A binder for this bacterial anti-sigma factor antagonist has to cover a chemically mixed, mostly helical surface. Greasy side chains lie alongside small hydroxyl-bearing residues and charged groups, so the problem is to shield the nonpolar parts from water without leaving polar atoms stranded. The starting design is a helical minibinder of 65 residues.

Target sequence: MPNYEANYEKIEEDIIKINLKGFLDAHTASDFEDLLTKLIDDGNIKFLVDLNELDYISSTGLGVFMGYIEQIRDKGGDIKFVNVPKNIYKIFSVLGFSTIYEIYDKKDKAVKNF

Starting binder: MTYEELKRKILEKLIKIAEKNGKFEDLDFLKKFFNDEGKLSYKEFFKALDKFFKEHPELFEKLLQ

The predicted pose of the binder on its target:
């Protein structure tokens, strides 16, 4: 399964940290959407997405986040990113994710701003 | 910035790059996309954009510059 892996853990009392690995694209986006919607359905509204091990993300992959951010923020939560590799940050920047989402170098700083 | 403003900003960049590089077939597609004929959701917009970049990798490369 080299194309996509995800795991998650609860950090602090109420933040879910999602660790994505490999490729988040048109072929794997539904798997990630399934995970994200399950976590939202369980009542979670604060998500820290760690991209340290993500090799690639396409605009289809980005679209999963765009599909749920308003719902999450309406409930008082957020989706924040940490450890975004340079190649992925370029994609984030040109497609405007850096203006919609908070992106942090370090987990601790992101956690403090929830 | 609203999500509609983001969509417009992305498409305007791509239109400018396509014009500058003589990619006139790409312009027809982009203009249709810009008119938002289907009122695409953000998810649908980014999915359609992904398909466009796969078909036009040179425009994606120039966008990243």
């Amino acid at each position: 399964m080299p194309n996509y892996e995800a795991n998650y853990e609860k950090i602090e009392e109420d933040i879910i940290k999602i660790n994505l690995k490999g490729f988040l694209d048109a072929h794997t986006a539904s798997d990630f959407e399934d995970l994200l919607t399950k976590l939202i359905d369980d009542g979670n509204i604060k998500f820290l997405v760690d991209l340290n091990e993500l090799d690639y993300i396409s605009s289809t992959g980005l679209g999963v986040f765009m599909g749920y951010i308003e719902q999450i923020r309406d409930k008082g939560g957020d989706i924040k990113f940490v450890n975004v590799p340079k190649n992925i940050y370029k994609i984030f920047s040109v497609l405007g994710f850096s203006t919609i989402y908070e992106i942090y170098d370090k987990k601790d700083k992101a956690v403090k701003n929830f | 910035m609203t999500y509609e403003e983001l969509k417009r900003k992305i498409l305007e960049k791509l239109i400018k790059i396509a014009e500058k590089n003589g990619k006139f077939e790409d312009l027809d597609f982009l203009k249709k996309f810009f008119n938002d004929e289907g009122k695409l959701s953000y998810k649908e917009f980014f999915k359609a954009l992904d398909k466009f970049f796969k078909e036009h990798p040179e425009l994606f490369e120039k966008l990243l510059q």

Every structure and binding outcome here comes from prediction, and none has been measured. Each step makes one substitution in the template, meaning the best design so far, and is judged against it.

## Step 1: Phe34

We look first at leucine in place of Phe34, and the prediction is that binding stays about the same. This position in the binder's second helix makes no lasting contact with the target as either residue. One hydrophobic side chain replaces another away from the interface, and the template keeps phenylalanine.

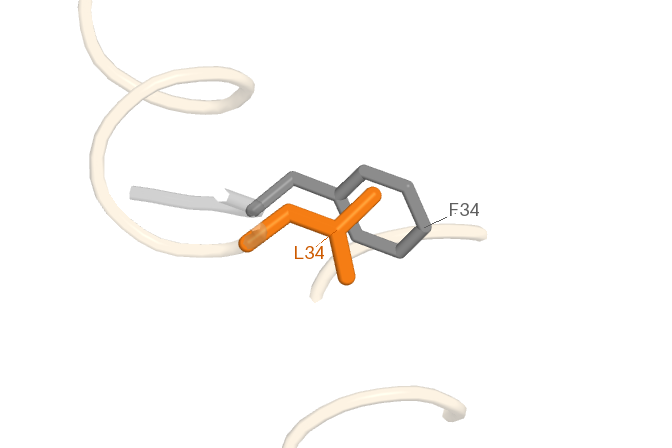
Leucine in place of Phe34, with the old side chain gray and the new one orange; target residues, blue in the close-ups, are too distant to appear here. Only one of the repeated predictions is pictured each time, with dashes for its possible hydrogen bonds; the text goes by what most predictions agree on, which may be fewer bonds.

## Step 2: Lys54

Arginine in place of Lys54, compared with the template, is predicted to preserve affinity. Both positively charged side chains only graze the target's Ala26 from the third helix. The binder's Asp50 picks up a hydrogen bond to the backbone of target Thr60, but with no evident benefit, so lysine stays.

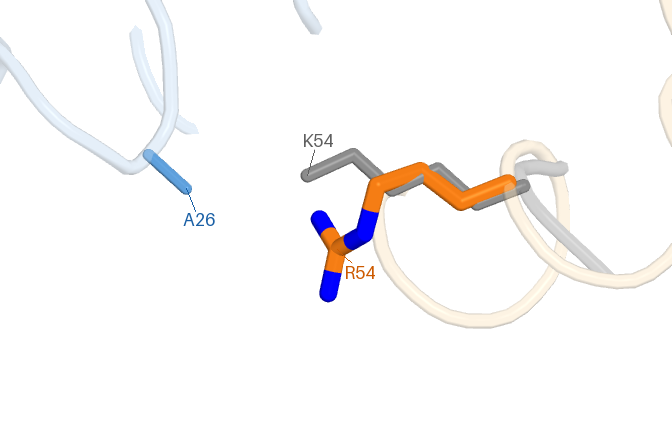
Arginine in place of Lys54, beside target Ala26.

## Step 3: Leu49

With glutamine in place of Leu49, predicted binding is far worse. Leucine, in the third helix, rests against the target's Ser59, whereas the variant cannot be placed on the target with confidence. One small contact hardly explains so large a loss. Leucine may also support the binder's own hydrophobic packing, which a polar amide would do poorly. It is retained.

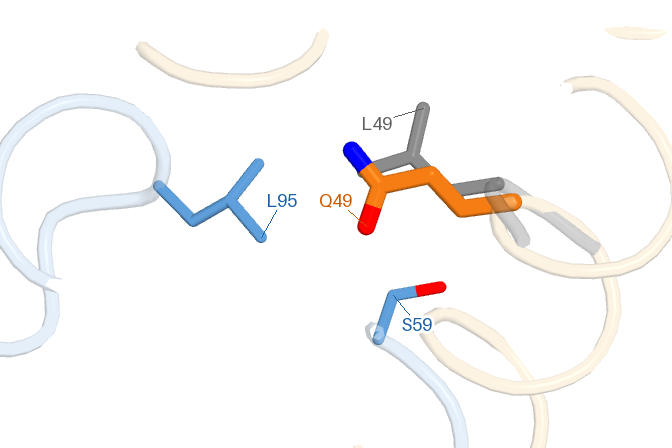
Leucine 49 replaced by glutamine, near target Ser59 and Leu95.

## Step 4: Phe46

Glutamate in place of Phe46 is evaluated next, and the result is predicted to be a much looser binder than the template. From the third helix, the phenylalanine lies across the target's Ser59, Gly63 and Met66, and its backbone hydrogen-bonds to Ser59. The variant has no reliable modelled position.

Because glycine has no side chain, it leaves room on a helix surface for a broad ring. Glutamate probably fills that room badly, while bringing a charge that is costly to take out of water. The substitution is dropped.

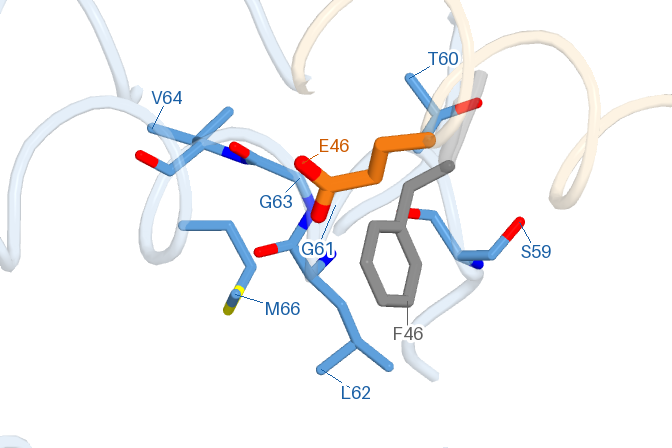
Glutamate in place of Phe46, laid onto the earlier design's pose, with target residues including Ser59, Gly63 and Met66.

## Step 5: Met1

Introduced into the template, phenylalanine in place of Met1 produces no net change in predicted binding. Methionine touches the target's Thr99, and the ring touches neighboring Ile100 instead. Chain ends tend to be mobile, so trading one contact for another here may matter little. Methionine remains.

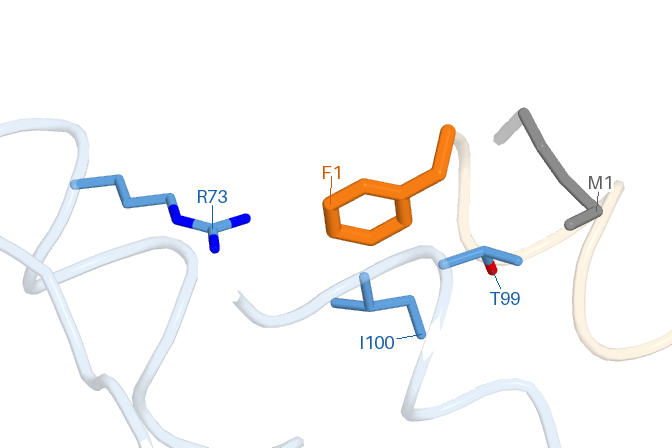
Phenylalanine in place of Met1, with target Arg73, Thr99 and Ile100.

## Step 6: Thr2

Next comes proline in place of Thr2, and the prediction is enhanced binding. Threonine, in the loop before the first helix, has no persistent target contact, and proline only brushes the target's Ile100. Next door, the binder's Tyr3 gains a hydrogen bond to target Arg73.

Proline restricts backbone rotation, so it may steady this loop in a shape that suits the target. That is an inference, and the new hydrogen bond need not be the cause. Pro2 joins the template.

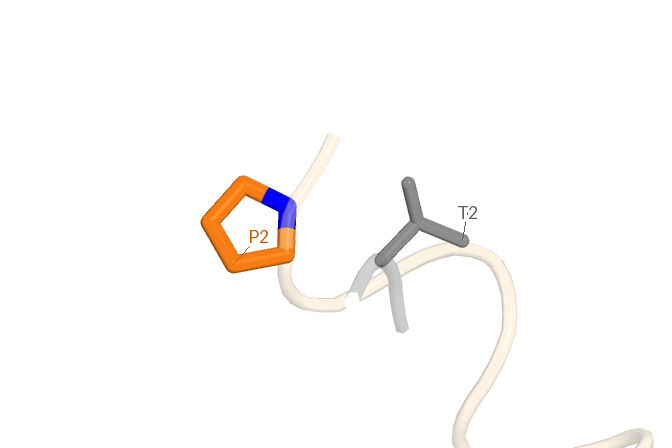
Proline in place of Thr2, with no target residue near enough to draw.

## Step 7: Asp50

Glutamine in place of Asp50, compared with the template, is predicted to reduce affinity sharply. Aspartate, in the third helix, hydrogen-bonds to the target's Ser58 and Thr60 and sits snugly against the latter, while its backbone bonds to Ser59. No dependable arrangement of the complex emerges with glutamine.

These target residues lie at the start of a helix, where hydroxyls and exposed backbone NH groups welcome a short, negatively charged acceptor. Glutamine can form hydrogen bonds, but it is longer and neutral, and presumably cannot reproduce that fit. Aspartate stays.

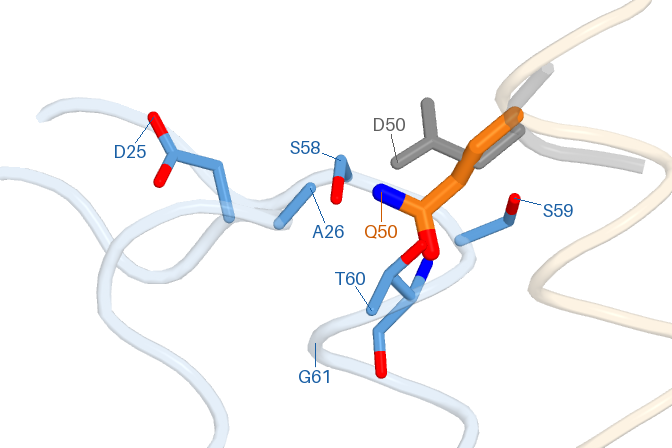
Glutamine in place of Asp50, laid onto the earlier design's pose, with target residues including Ser58, Ser59 and Thr60.

## Step 8: Ile10

With aspartate in place of Ile10, binding is predicted to be much worse. Isoleucine reaches from the first helix to the target's Leu95, a pairing of two hydrocarbon side chains. With aspartate, the binder's placement becomes uncertain. The likely reason is loss of a close nonpolar fit, aggravated by a charge that leucine cannot satisfy. The template is unchanged.

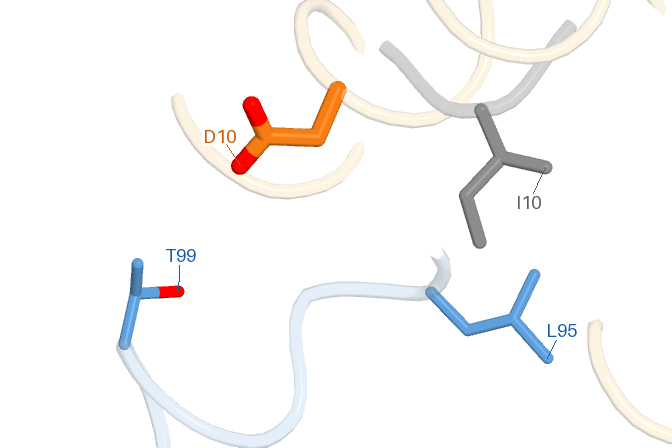
Aspartate in place of Ile10, laid onto the earlier design's pose, near target Leu95 and Thr99.

## Step 9: Tyr3

The substitution under evaluation is leucine in place of Tyr3, and the variant is predicted to bind about as tightly as the template. From the opening loop, tyrosine contacts the target's Ile69, Glu70 and Ile100 and hydrogen-bonds to Arg73. Leucine keeps only Glu70 and Ile100. The bond to Arg73 thus appears dispensable, perhaps because water serves an exposed arginine nearly as well. With nothing gained, tyrosine stays.

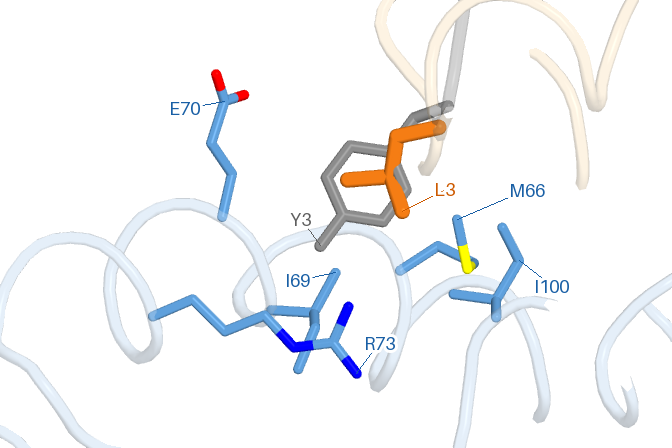
Leucine in place of Tyr3, with target Met66, Ile69, Glu70, Arg73 and Ile100.

## Step 10: Tyr3

Introduced into the template, tryptophan in place of Tyr3 produces a loss in predicted binding. The larger ring keeps the target's Ile69 and Ile100 and reaches Met66, but gives up Glu70 and Arg73. Elsewhere, binder Leu6 loses contact with target Met66, and binder Leu49 with target Ser59.

Since leucine also lacks the Arg73 bond, that is unlikely to be the explanation. Tryptophan's bulk may instead nudge the binder out of its preferred seating. It is not carried forward.

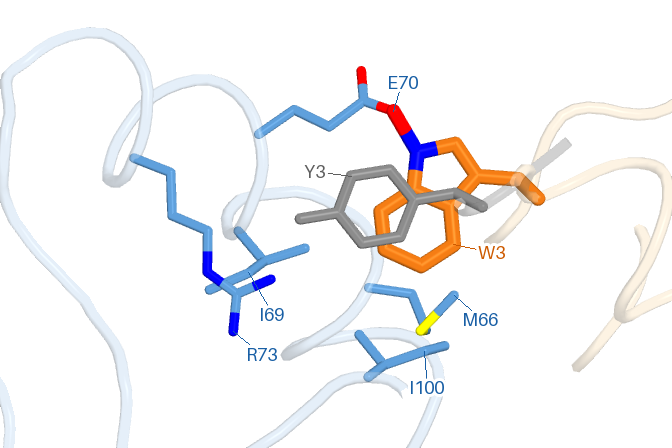
Tryptophan in place of Tyr3, with target Met66, Ile69, Glu70, Arg73 and Ile100.

## Step 11: Ile10

Here we look at alanine in place of Ile10, and the prediction is greatly reduced binding. Isoleucine's contact with the target's Leu95 gives way to a complex that cannot be modelled with confidence. Alanine is uncharged and favors helices, so aspartate's charge is probably not the whole story in step 8. A lone methyl group seems too small to fill the space, and isoleucine is kept.

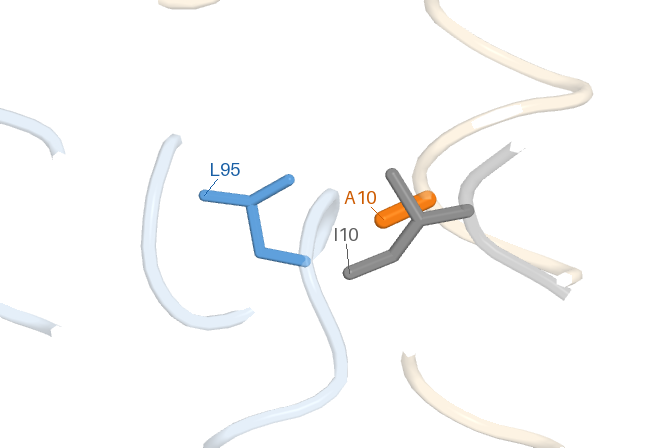
Alanine in place of Ile10, opposite target Leu95.

## Step 12: Ile10

Methionine in place of Ile10, compared with the template, is predicted to lower affinity by a wide margin. Like isoleucine, it reaches the target's Leu95. Binder Lys43 gains close contact with target Glu33, and binder Tyr3 loses its bond to target Arg73, but these shifts do not explain the size of the drop.

Taken together, the substitutions here suggest that shape matters as well as greasiness. Isoleucine is compact and branched, while methionine is long and flexible. The template keeps Ile10.

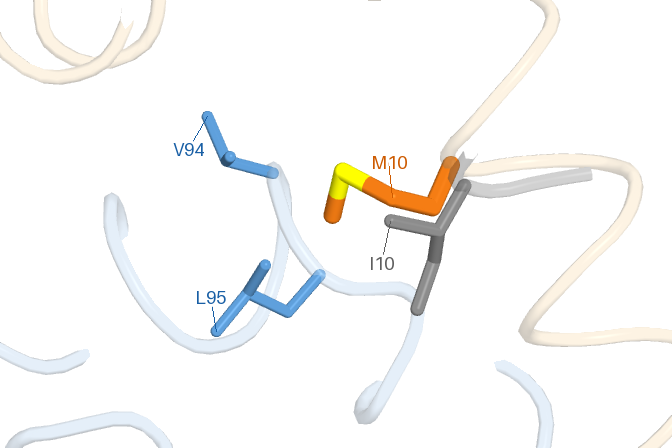
Methionine in place of Ile10, with target Val94 and Leu95.

## Step 13: Leu64

With glutamate in place of Leu64, modelled binding is far worse. Leucine, in the fourth helix, nestles against the target's Lys90 and Ile91. Glutamate loses Ile91 and barely reaches Lys90.

An acid beside a lysine can look attractive, but no salt bridge appears. Lysine also has a hydrocarbon stem, and together with Ile91 it probably offers a surface better suited to leucine, which is retained.

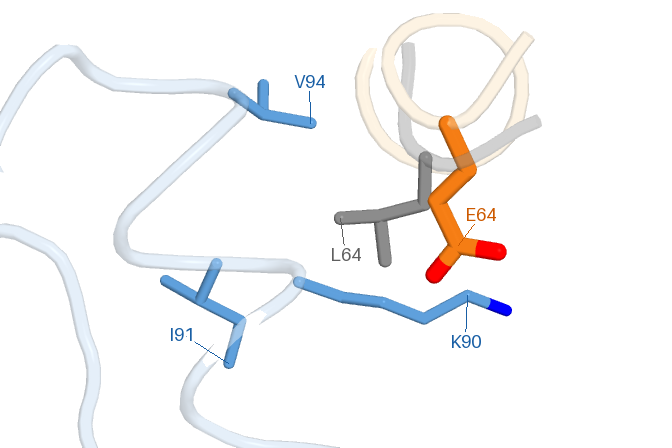
Glutamate in place of Leu64, with target Lys90, Ile91 and Val94.

## Step 14: Phe60

Tyrosine in place of Phe60 is evaluated now, and the resulting binder is expected to be about as tight as the template. In the fourth helix, phenylalanine just skims the target's Ile91, and tyrosine skims both Ile91 and Tyr56. Binder Phe53 also comes into contact with target Leu95. The added hydroxyl makes no hydrogen bond to the target and seems merely tolerated, so phenylalanine stays.

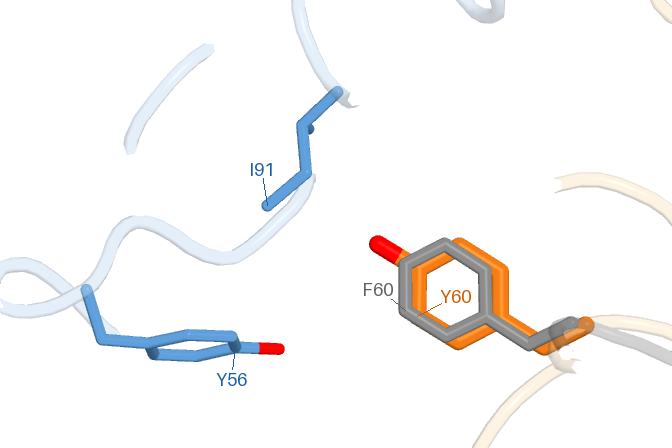
Tyrosine in place of Phe60, near target Tyr56 and Ile91.

## Step 15: Asp50

Introduced into the template, leucine in place of Asp50 produces a large loss in predicted binding. Aspartate's hydrogen bonds around the target's Ser58, Ser59 and Thr60 are replaced by no trustworthy bound structure at all. Leucine branches at the same point as aspartate, but its side chain cannot accept hydrogen bonds. Alongside glutamine, this suggests that the site needs both short reach and carboxylate chemistry. Asp50 remains.

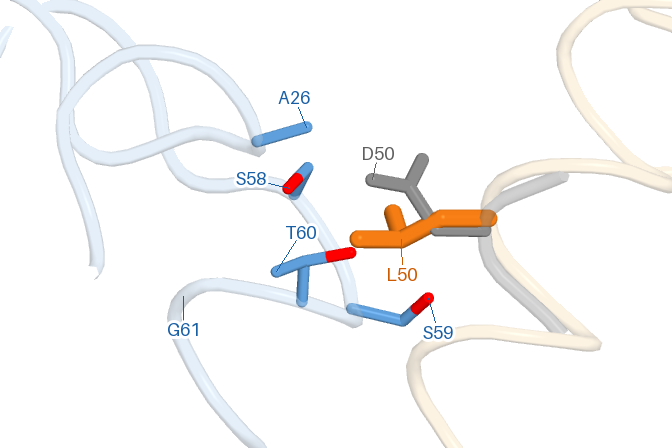
Leucine in place of Asp50, laid onto the earlier design's pose, with target residues including Ser58, Ser59 and Thr60.

## Step 16: Phe46

We turn to tyrosine in place of Phe46, and the prediction is stronger binding. In the current template, phenylalanine contacts the target's Ser59, Leu62, Gly63, Met66 and Phe97. Tyrosine preserves all of these, along with the backbone bond to Ser59, and adds a hydrogen bond to the backbone of target Leu95.

Unlike glutamate, tyrosine adds polarity while keeping the ring, and its hydroxyl finds a partner, which plausibly explains the gain. Binder Phe53 also meets target Leu95, although that contact brings no benefit in step 14. The Leu6 and Leu49 contacts lost in step 10 are lost here too, so neither appears essential in itself. Tyr46 enters the template.

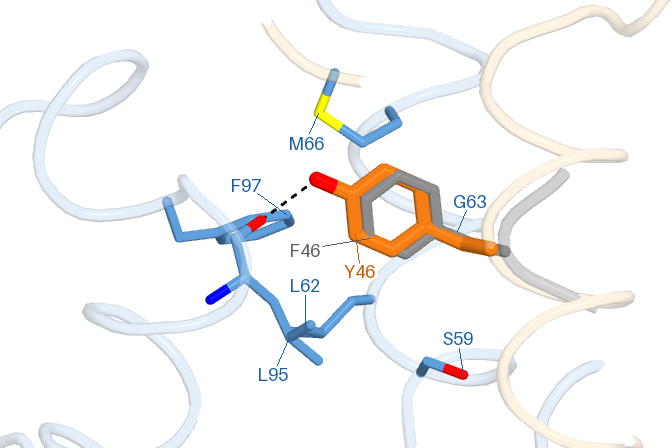
Tyrosine in place of Phe46, with target Ser59, Leu62, Gly63, Met66, Leu95 and Phe97.

## Step 17: Asp26

Glutamate in place of Asp26, compared with the template, is predicted to enhance affinity. Neither residue makes sustained contact with the target from the second helix, so the contacts do not explain the gain. Glutamate generally suits helices better than aspartate and may stabilize the binder's fold. Glu26 is carried forward.

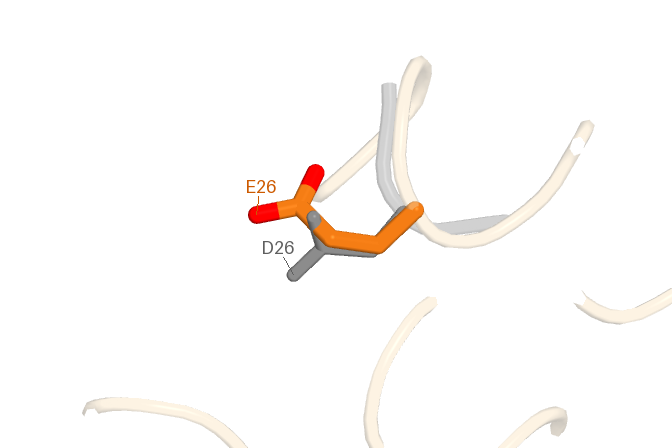
Glutamate in place of Asp26, with no target residue within drawing distance.

The best design overall carries Pro2, Glu26 and Tyr46. It is predicted to bind far better than the starting design, with a confidently modelled interface.

Final binder: MPYEELKRKILEKLIKIAEKNGKFEELDFLKKFFNDEGKLSYKEFYKALDKFFKEHPELFEKLLQ

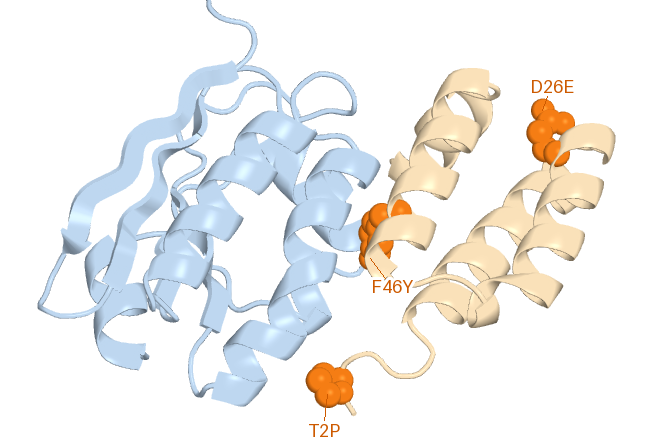
The final complex, with the target pale blue, the binder pale orange and the side chains that differ from the start shown as orange spheres.

For this target, the predictions favor two anchors on the binder's third helix. Position 46 needs an aromatic ring over the target's Gly63 and Met66, preferably tyrosine, whose hydroxyl reaches the backbone of Leu95. Position 50 needs a short carboxylate facing the target's Ser58 and Thr60. Around these anchors, the favored binder residues are branched and hydrophobic: Ile10 against target Leu95, Leu64 against target Lys90 and Ile91, and Leu49, whose role may be structural. The salt bridge from binder Lys43 to target Glu33 is present in both the starting and final models, but its value is untested.

The edges are more forgiving. Position 3 accepts tyrosine or leucine, and proline at 2 and glutamate at 26 help with little or no direct contact. The predictions argue against acids at 10, 46 or 64, a smaller or more flexible residue at 10, glutamine at 49, glutamine or leucine at 50, and the bulk of tryptophan at 3.